Interviewer: How does a nanobody grip a site where a greasy patch between helices and a strand is bordered by both acids and lysines? That is the problem posed by PqqD, a pyrroloquinoline quinone biosynthesis protein from unclassified Theionarchaea.

The target sequence is: MKAKLRKGVRIRPEAFGGVVQIKDGGAFQVDPIGFDIISQIKEGIEIDHIIKNMKEKYEDSPKVEEDIHKFTQKLVEEGVIEIEKE

The starting nanobody is: QVKLEESGGGLVQAGGSLRLSCAASGSTSSIDAMGWFRQAPGKEREFVADIDLDDGDTYYADSVKGRFTIYRDNYKNTVYLQMNSLKPEDTAVYYCNANLGSFGMSYWGQGTQVTVSS

Predicted structure:
């Protein structure tokens, strides 16, 4: 499953993590882990591969996979990313 | 997207009361919890109170327990902070926060000033 940033979304790294600006909308904050995930999506890395990368980088647990799925769902709902279908 | 509008701040004498309001609009179904943080001059922003929007559970910083009450209006996506027995050390800018879940994903309000004079 692959996602991409929606048109007009801008991301900016910050010491606390990052800021995500939504086209014609507000901005929200994420922590460094959240910013890492969004950056990988921007680079075109598939969600399954992102999960594998994050498990290797931080913690190899089912919780990491579950949290990333919840996070990507929220990013879709907030208009940050869109899911590409087969 | 979520937009937060705070209101209810002001100047009050020690021992007095204020009620802060935070109205959420936009993709409010994405919000897991809403709450309040505060920041006094020269200090870091600190947690005050939080309410889980699914089960209604409330959480408070030790410094405000028994004096502050957080509650919500399910109909209006609005969260309130009733502040009683206010002390000068409660003086701060109070910020509404909407937590959307994992990885620190959150929206912040612009802040409302609370000033407690002796």
């Amino acid at each position: 499953m692959k996602a991409k940033l929606r048109k007009g979304v801008r991301i900016r790294p910050e010491a606390f993590g990052g800021v995500v600006q939504i086209k014609d909308g507000g901005a929200f904050q994420v922590d460094p882990i959240g910013f890492d995930i969004i950056s990988q999506i921007k680079e075109g890395i598939e969600i399954d591969h992102i999960i594998k990368n994050m498990k290797e980088k931080y913690e190899d647990s089912p919780k990491v996979e579950e949290d990333i799925h919840k996070f990507t769902q929220k990013l879709v709902e907030e208009g940050v990313i869109e899911i590409e279908k087969e | 997207q979520v937009k937060l509008e705070e209101s209810g701040g002001g100047l009050v004498q020690a021992g007095g009361s204020l009620r802060l309001s935070c109205a959420a609009s936009g993709s409010t179904s994405s919000i897991d919890a809403m709450g309040w943080f505060r920041q006094a001059p020269g200090k870091e922003r600190e947690f005050v109170a939080d309410i889980d929007l699914d089960d209604g559970d409330t959480y408070y910083a030790d410094s405000v327990k028994g004096r502050f009450t957080i509650y919500r209006d399910n109909y209006k996506n609005t969260v309130y902070l009733q502040m009683n027995s206010l002390k000068p050390e409660d003086t701060a800018v109070y910020y509404c926060n909407a937590n959307l879940g994992s990885f620190g994903m959150s929206y912040w309000g612009q802040g409302t000033q609370v000033t407690v004079s002796s």

Designer: It has to cover the nonpolar surface while finding partners for the polar rim. All structures and binding changes here are computed predictions, unconfirmed by measurement. Numbering is sequential along each chain, with no antibody scheme.

In the binder's CDR3 loop, Phe103 and Met105 cover the patch around target Phe71, while the backbones of Phe103 and Ser106 pair with those of target Asp31 and Gln29. At the rim, binder Ser27, Ser30 and Tyr107 hydrogen-bond to target Glu78, and binder Asp32 forms a salt bridge with target Lys74. Each mutant is compared with the template, the best design so far.

Interviewer: What comes of Ser27 to Asn and Ser30 to Tyr in CDR1, with Ser102 to Tyr in CDR3?

Designer: The predicted effect is negative, so the template stays. Both tyrosines lie against a target helix, but position 27 loses its hydrogen bond to target Glu78, and position 30 loses those to Glu77 and Glu78. The added packing may not repay that loss.

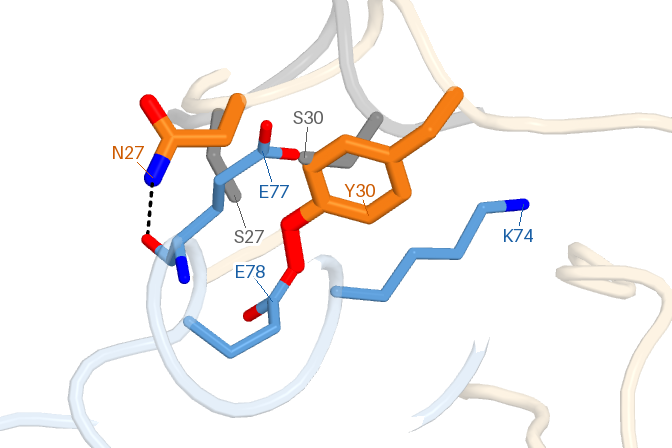
Ser30 to Tyr and Ser27 to Asn, with old side chains gray, new ones orange, and target Lys74, Glu77 and Glu78 blue. Throughout, dashed lines are the polar contacts of just the one model drawn; only those that persist from model to model count as bonds in the text.

Interviewer: And Phe103 to Lys, Met105 to Leu and Tyr107 to Lys, all in CDR3?

Designer: This mutant has a negative predicted effect and is dropped. The original side chains cover target residues including Phe28, Ile37 and Phe71; their replacements hold no lasting contact, and the binder sits differently. Charged lysines probably suit this nonpolar surface poorly, though no substitution is isolated.

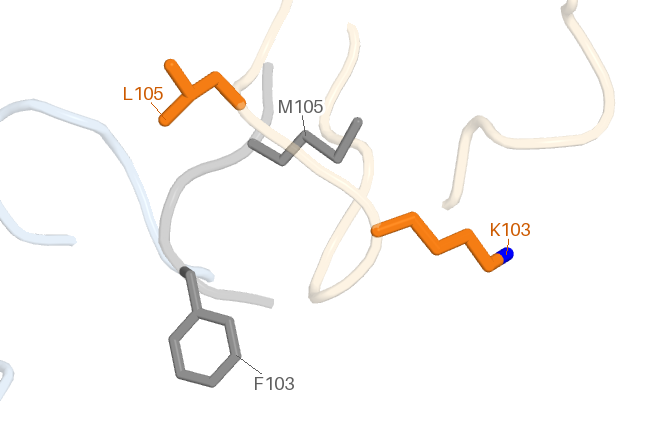
Phe103 to Lys and Met105 to Leu, with the old binder laid onto the new pose.

Interviewer: How about Leu100 to Asp, Gly104 to Phe and Met105 to Leu in the same loop?

Designer: The predicted effect is strongly negative. In the template, Leu100 and Gly104 make backbone hydrogen bonds to target Lys74 and Asp31, respectively. The mutant cannot be placed reliably, so crowding where glycine gives way to a ring is only a guess. None is kept.

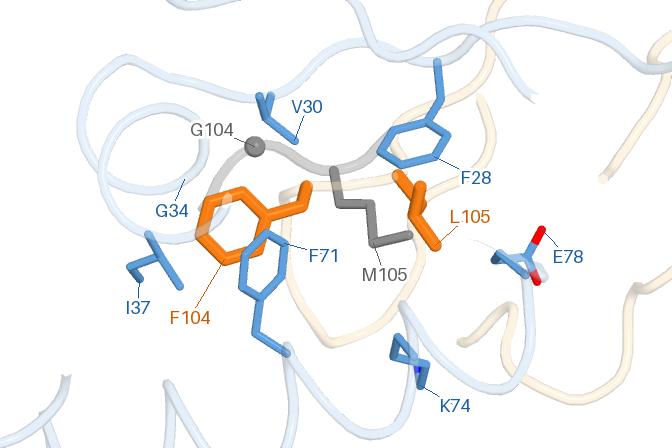
Met105 to Leu and Gly104 to Phe, laid onto the earlier pose beside target Phe28, Val30 and Phe71.

Interviewer: What does Ser102 to Pro do alone?

Designer: Its predicted effect is positive, and this becomes the template. Serine only grazes target Asp67 and Phe71, whereas proline rests against Asp67 and Lys70. Its ring also restricts the backbone, which may steady neighbouring binder Phe103.

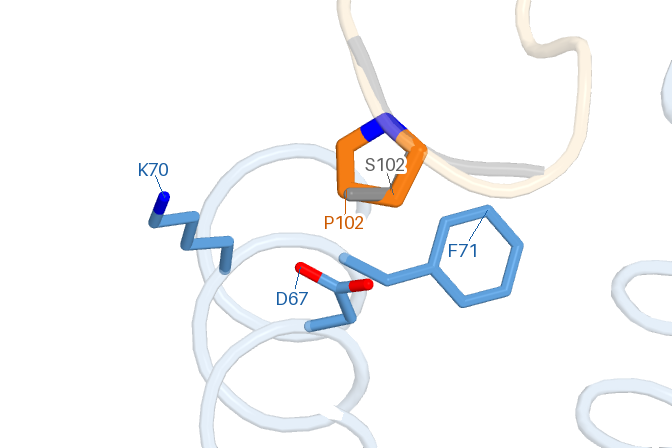
Ser102 to Pro beside target Asp67, Lys70 and Phe71.

Interviewer: What about Ser30 to Phe, Phe103 to Trp and Ser106 to Arg?

Designer: Together their predicted effect is strongly negative, and the template stands. No dependable binding arrangement emerges. All three side chains grow, and tryptophan may overfill the space Phe103 occupies between the target's helices, but the blame cannot be assigned.

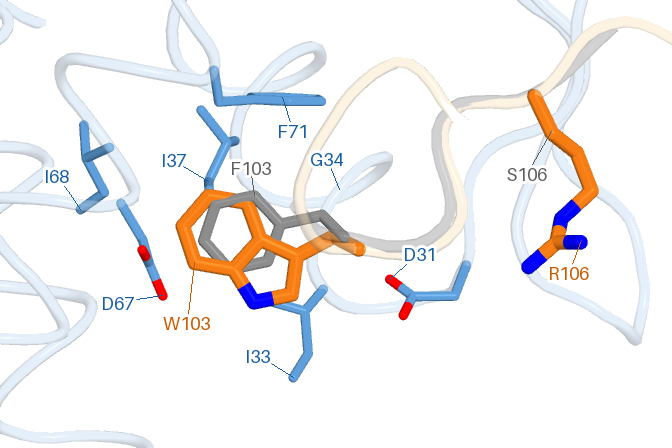
Phe103 to Trp and Ser106 to Arg, with target Asp31, Ile33, Ile37 and Phe71.

Interviewer: And Met105 to Trp by itself?

Designer: It is rejected, with a strongly negative predicted effect. Tryptophan meets the same target residues as methionine, Phe28, Phe71, Lys74, Leu75 and Glu78, yet binder Tyr107 loses its hydrogen bond to Glu78. A rigid, bulky ring probably disturbs a space that a flexible chain fits.

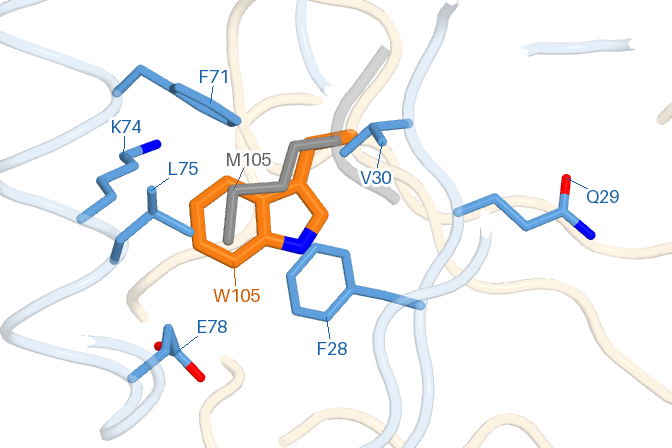
Met105 to Trp among target Phe28, Phe71, Lys74, Leu75 and Glu78.

Interviewer: How does a mutant with Asp32 to Tyr, Phe103 to Met and Gly104 to Asn fare?

Designer: The predicted effect is strongly negative, so nothing carries forward. Tyr32 gives up the salt bridge to target Lys74. Met103 keeps the backbone pairing but no longer reaches target Ile68, and Asn104 loses the hydrogen bond to target Asp31. Binder Ser30 also lets go of target Glu78. Any of these losses could contribute.

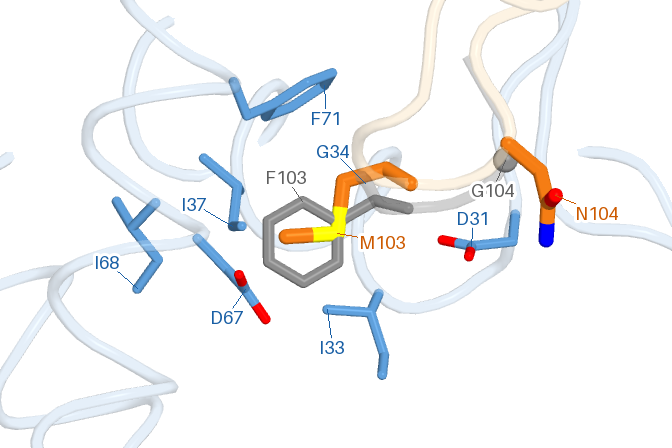
Phe103 to Met and Gly104 to Asn, with target Asp31, Ile37, Ile68 and Phe71.

Interviewer: What happens with Asp32 to Glu in CDR1?

Designer: The predicted effect is neutral, and the template keeps Asp32. The longer acid reaches target Lys70 as well as Lys74. Exposed salt bridges compete with water, which may be why another brings no clear gain.

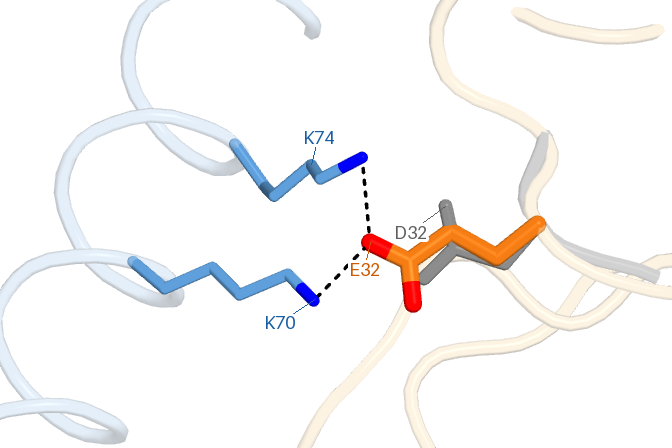
Asp32 to Glu beside target Lys70 and Lys74.

Interviewer: And Asp32 to Thr, Phe103 to Leu and Tyr107 to Phe?

Designer: A strongly negative predicted effect rules this mutant out. Its position on the target is uncertain, so I can only reason from chemistry. Threonine lacks the charge that pairs with target Lys74, leucine offers less surface than Phe103, and phenylalanine lacks the hydroxyl Tyr107 can offer target Glu78.

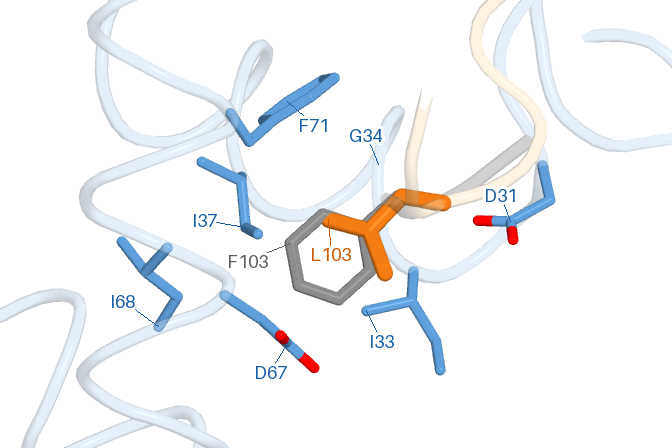
Phe103 to Leu, with target Ile33, Ile37, Ile68 and Phe71.

Interviewer: What about Ser29 to His, Ser30 to Leu and Asp32 to Glu, all in CDR1?

Designer: Here the predicted effect is positive, and all three enter the template. Position 29, previously without a stable partner, now hydrogen-bonds to target Glu77. Leu30 trades serine's hydrogen bonds to target Glu77 and Glu78 for packing against them, keeping its backbone bond to Lys74. Glu32 again bridges both target lysines. Since that substitution is neutral alone, the gain plausibly involves His29, Leu30 or the combination.

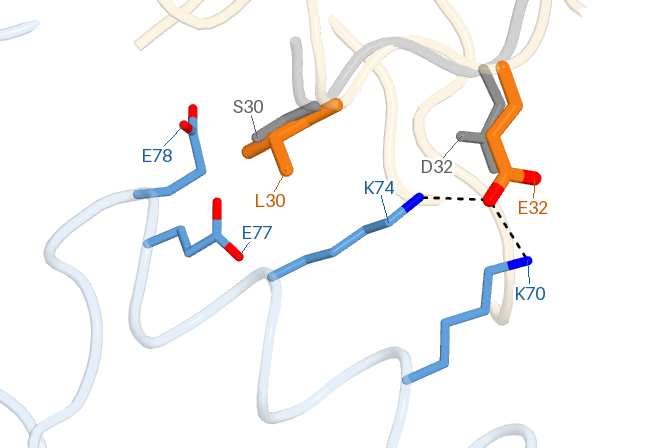
Ser30 to Leu and Asp32 to Glu, with target Lys70, Lys74, Glu77 and Glu78.

Interviewer: What follows from Glu32 to Asp, Ser106 to Gln and Tyr107 to His?

Designer: The predicted effect is negative, leaving the template unchanged. Asp32 loses target Lys70, and His107 keeps the bond to target Glu78 but leaves Ala27. Binder Ser27 also loses its bond to Glu78. Gln106 adds packing against target Gln29, apparently too little to compensate.

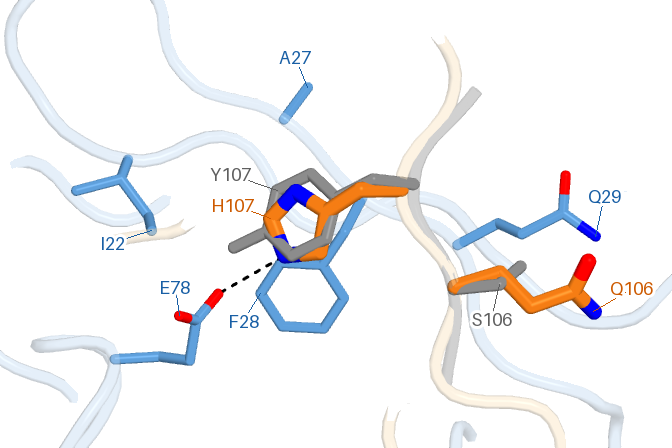
Tyr107 to His and Ser106 to Gln, with target Ala27, Phe28, Gln29 and Glu78.

Interviewer: And Ser106 to Asn alone?

Designer: Predicted binding is essentially unchanged, so Ser106 stays. Either residue pairs with target Gln29 backbone to backbone, which probably explains why swapping these small polar side chains matters little.

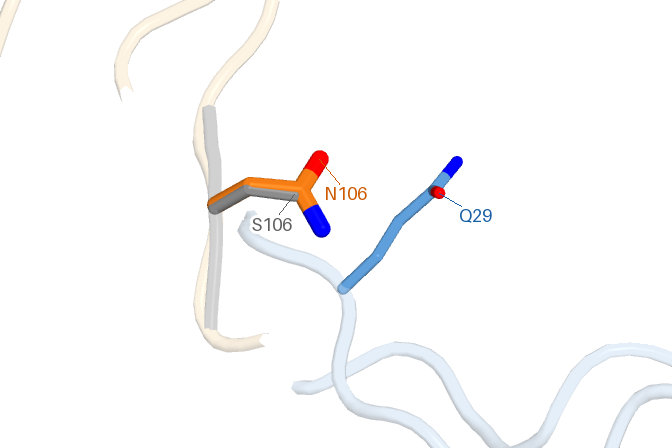
Ser106 to Asn beside target Gln29.

Interviewer: How about Thr28 to Val in CDR1, with Asp52 to Lys and Asp55 to Ser in CDR2?

Designer: The predicted effect is positive, making this mutant the template. None of these positions holds a lasting target contact before or after, so contacts do not explain it. The binder becomes more positively charged, which might suit the target's many acids, but that is conjecture.

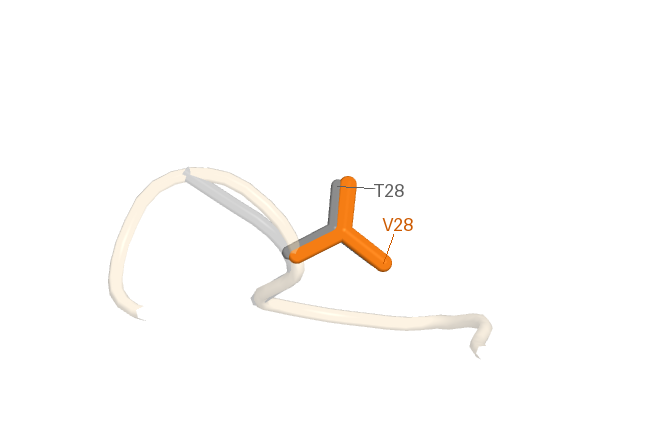
Thr28 to Val, with no target residue close enough to draw.

Interviewer: What does Asn99 to Asp do in CDR3?

Designer: Its predicted effect is neutral, and it is not adopted. Neither residue engages the target steadily, so the new charge presumably has little to act on.

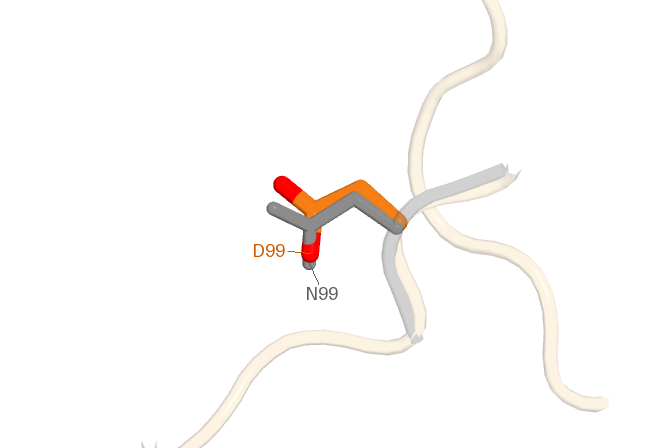
Asn99 to Asp, with no target residue near enough to show.

Interviewer: And Asn99 to Asp combined with Asp54 to Ser and Thr58 to Ser in CDR2?

Designer: Again the predicted effect is neutral, and the template holds. Old and new residues alike lack stable target contacts, which may explain the tolerance.

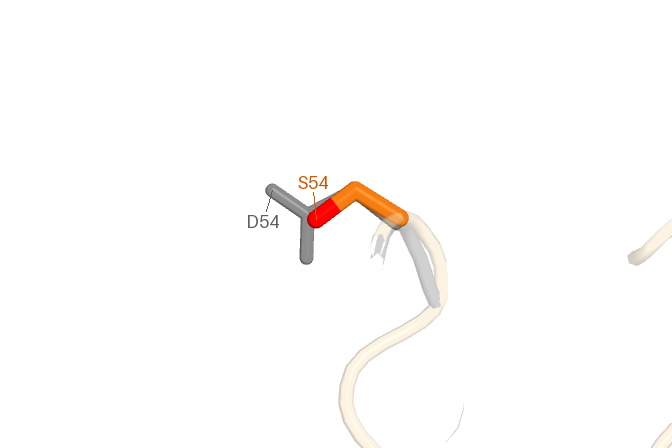
Asp54 to Ser, with no target residue within drawing range.

Interviewer: What about Leu30 to Thr, Leu100 to Phe and Tyr107 to His?

Designer: That combination has a negative predicted effect and is set aside. Phe100 gains packing against target Phe28 and Glu78, but Thr30 and His107 only skim the surface, losing their hydrogen bonds to target Lys74 and Glu78, respectively. Binder Gln1 and Ser27 lose their bonds to Glu78 too. The loosened rim seems to outweigh the new packing.

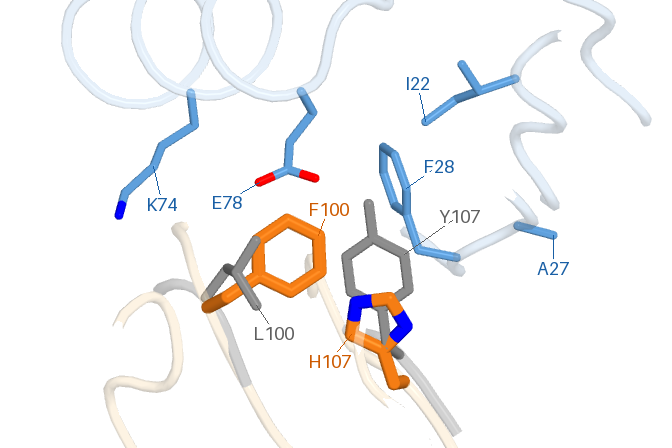
Tyr107 to His and Leu100 to Phe, with target Ala27, Phe28, Lys74 and Glu78.

Interviewer: Which design comes out best overall?

Designer: The one carrying Thr28 to Val, Ser29 to His, Ser30 to Leu, Asp32 to Glu, Asp52 to Lys, Asp55 to Ser and Ser102 to Pro. Relative to the start, the predicted effect is strongly positive, and the interface is modelled with confidence.

Its sequence is: QVKLEESGGGLVQAGGSLRLSCAASGSVHLIEAMGWFRQAPGKEREFVADIKLDSGDTYYADSVKGRFTIYRDNYKNTVYLQMNSLKPEDTAVYYCNANLGPFGMSYWGQGTQVTVSS

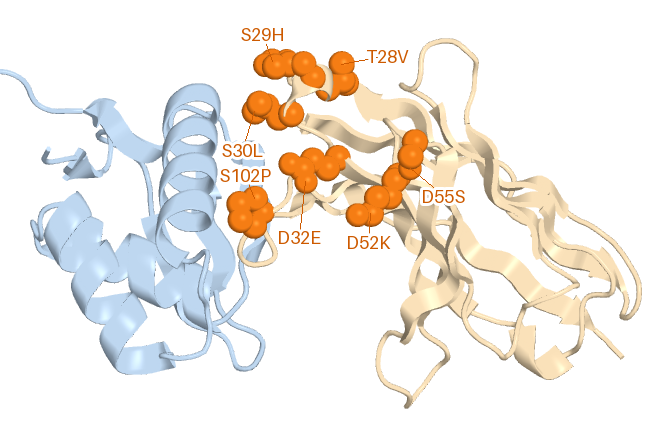
The whole final complex, with the target pale blue, the binder pale orange and side chains that differ from the start as orange spheres.

Interviewer: So what does this target want from a binder?

Designer: The predictions favor a closely fitted, largely nonpolar CDR3. Phe103 sits between the target's helices, flexible Met105 lies against target Phe28, Phe71 and Leu75, and Tyr107 combines aromatic packing with a hydrogen bond to target Glu78. Compact Pro102 helps beside them. The backbone should pair with target Asp31 and Gln29, with either serine or asparagine serving at binder position 106.

At the rim, they favor hydrogen-bond partners for target Glu77 and Glu78, and an acid of either length at binder position 32 facing target Lys74. His29 and Leu30 are supported as part of a group, as are Val28, Lys52 and Ser55 outside the contact surface.

They argue against tryptophan at 105 and against stripping hydrogen bonds from target Glu78 in exchange for aromatic bulk. Every mutant replacing binder Phe103, Gly104 or Tyr107 also fares worse, though always alongside other substitutions, so keeping those residues is the cautious choice.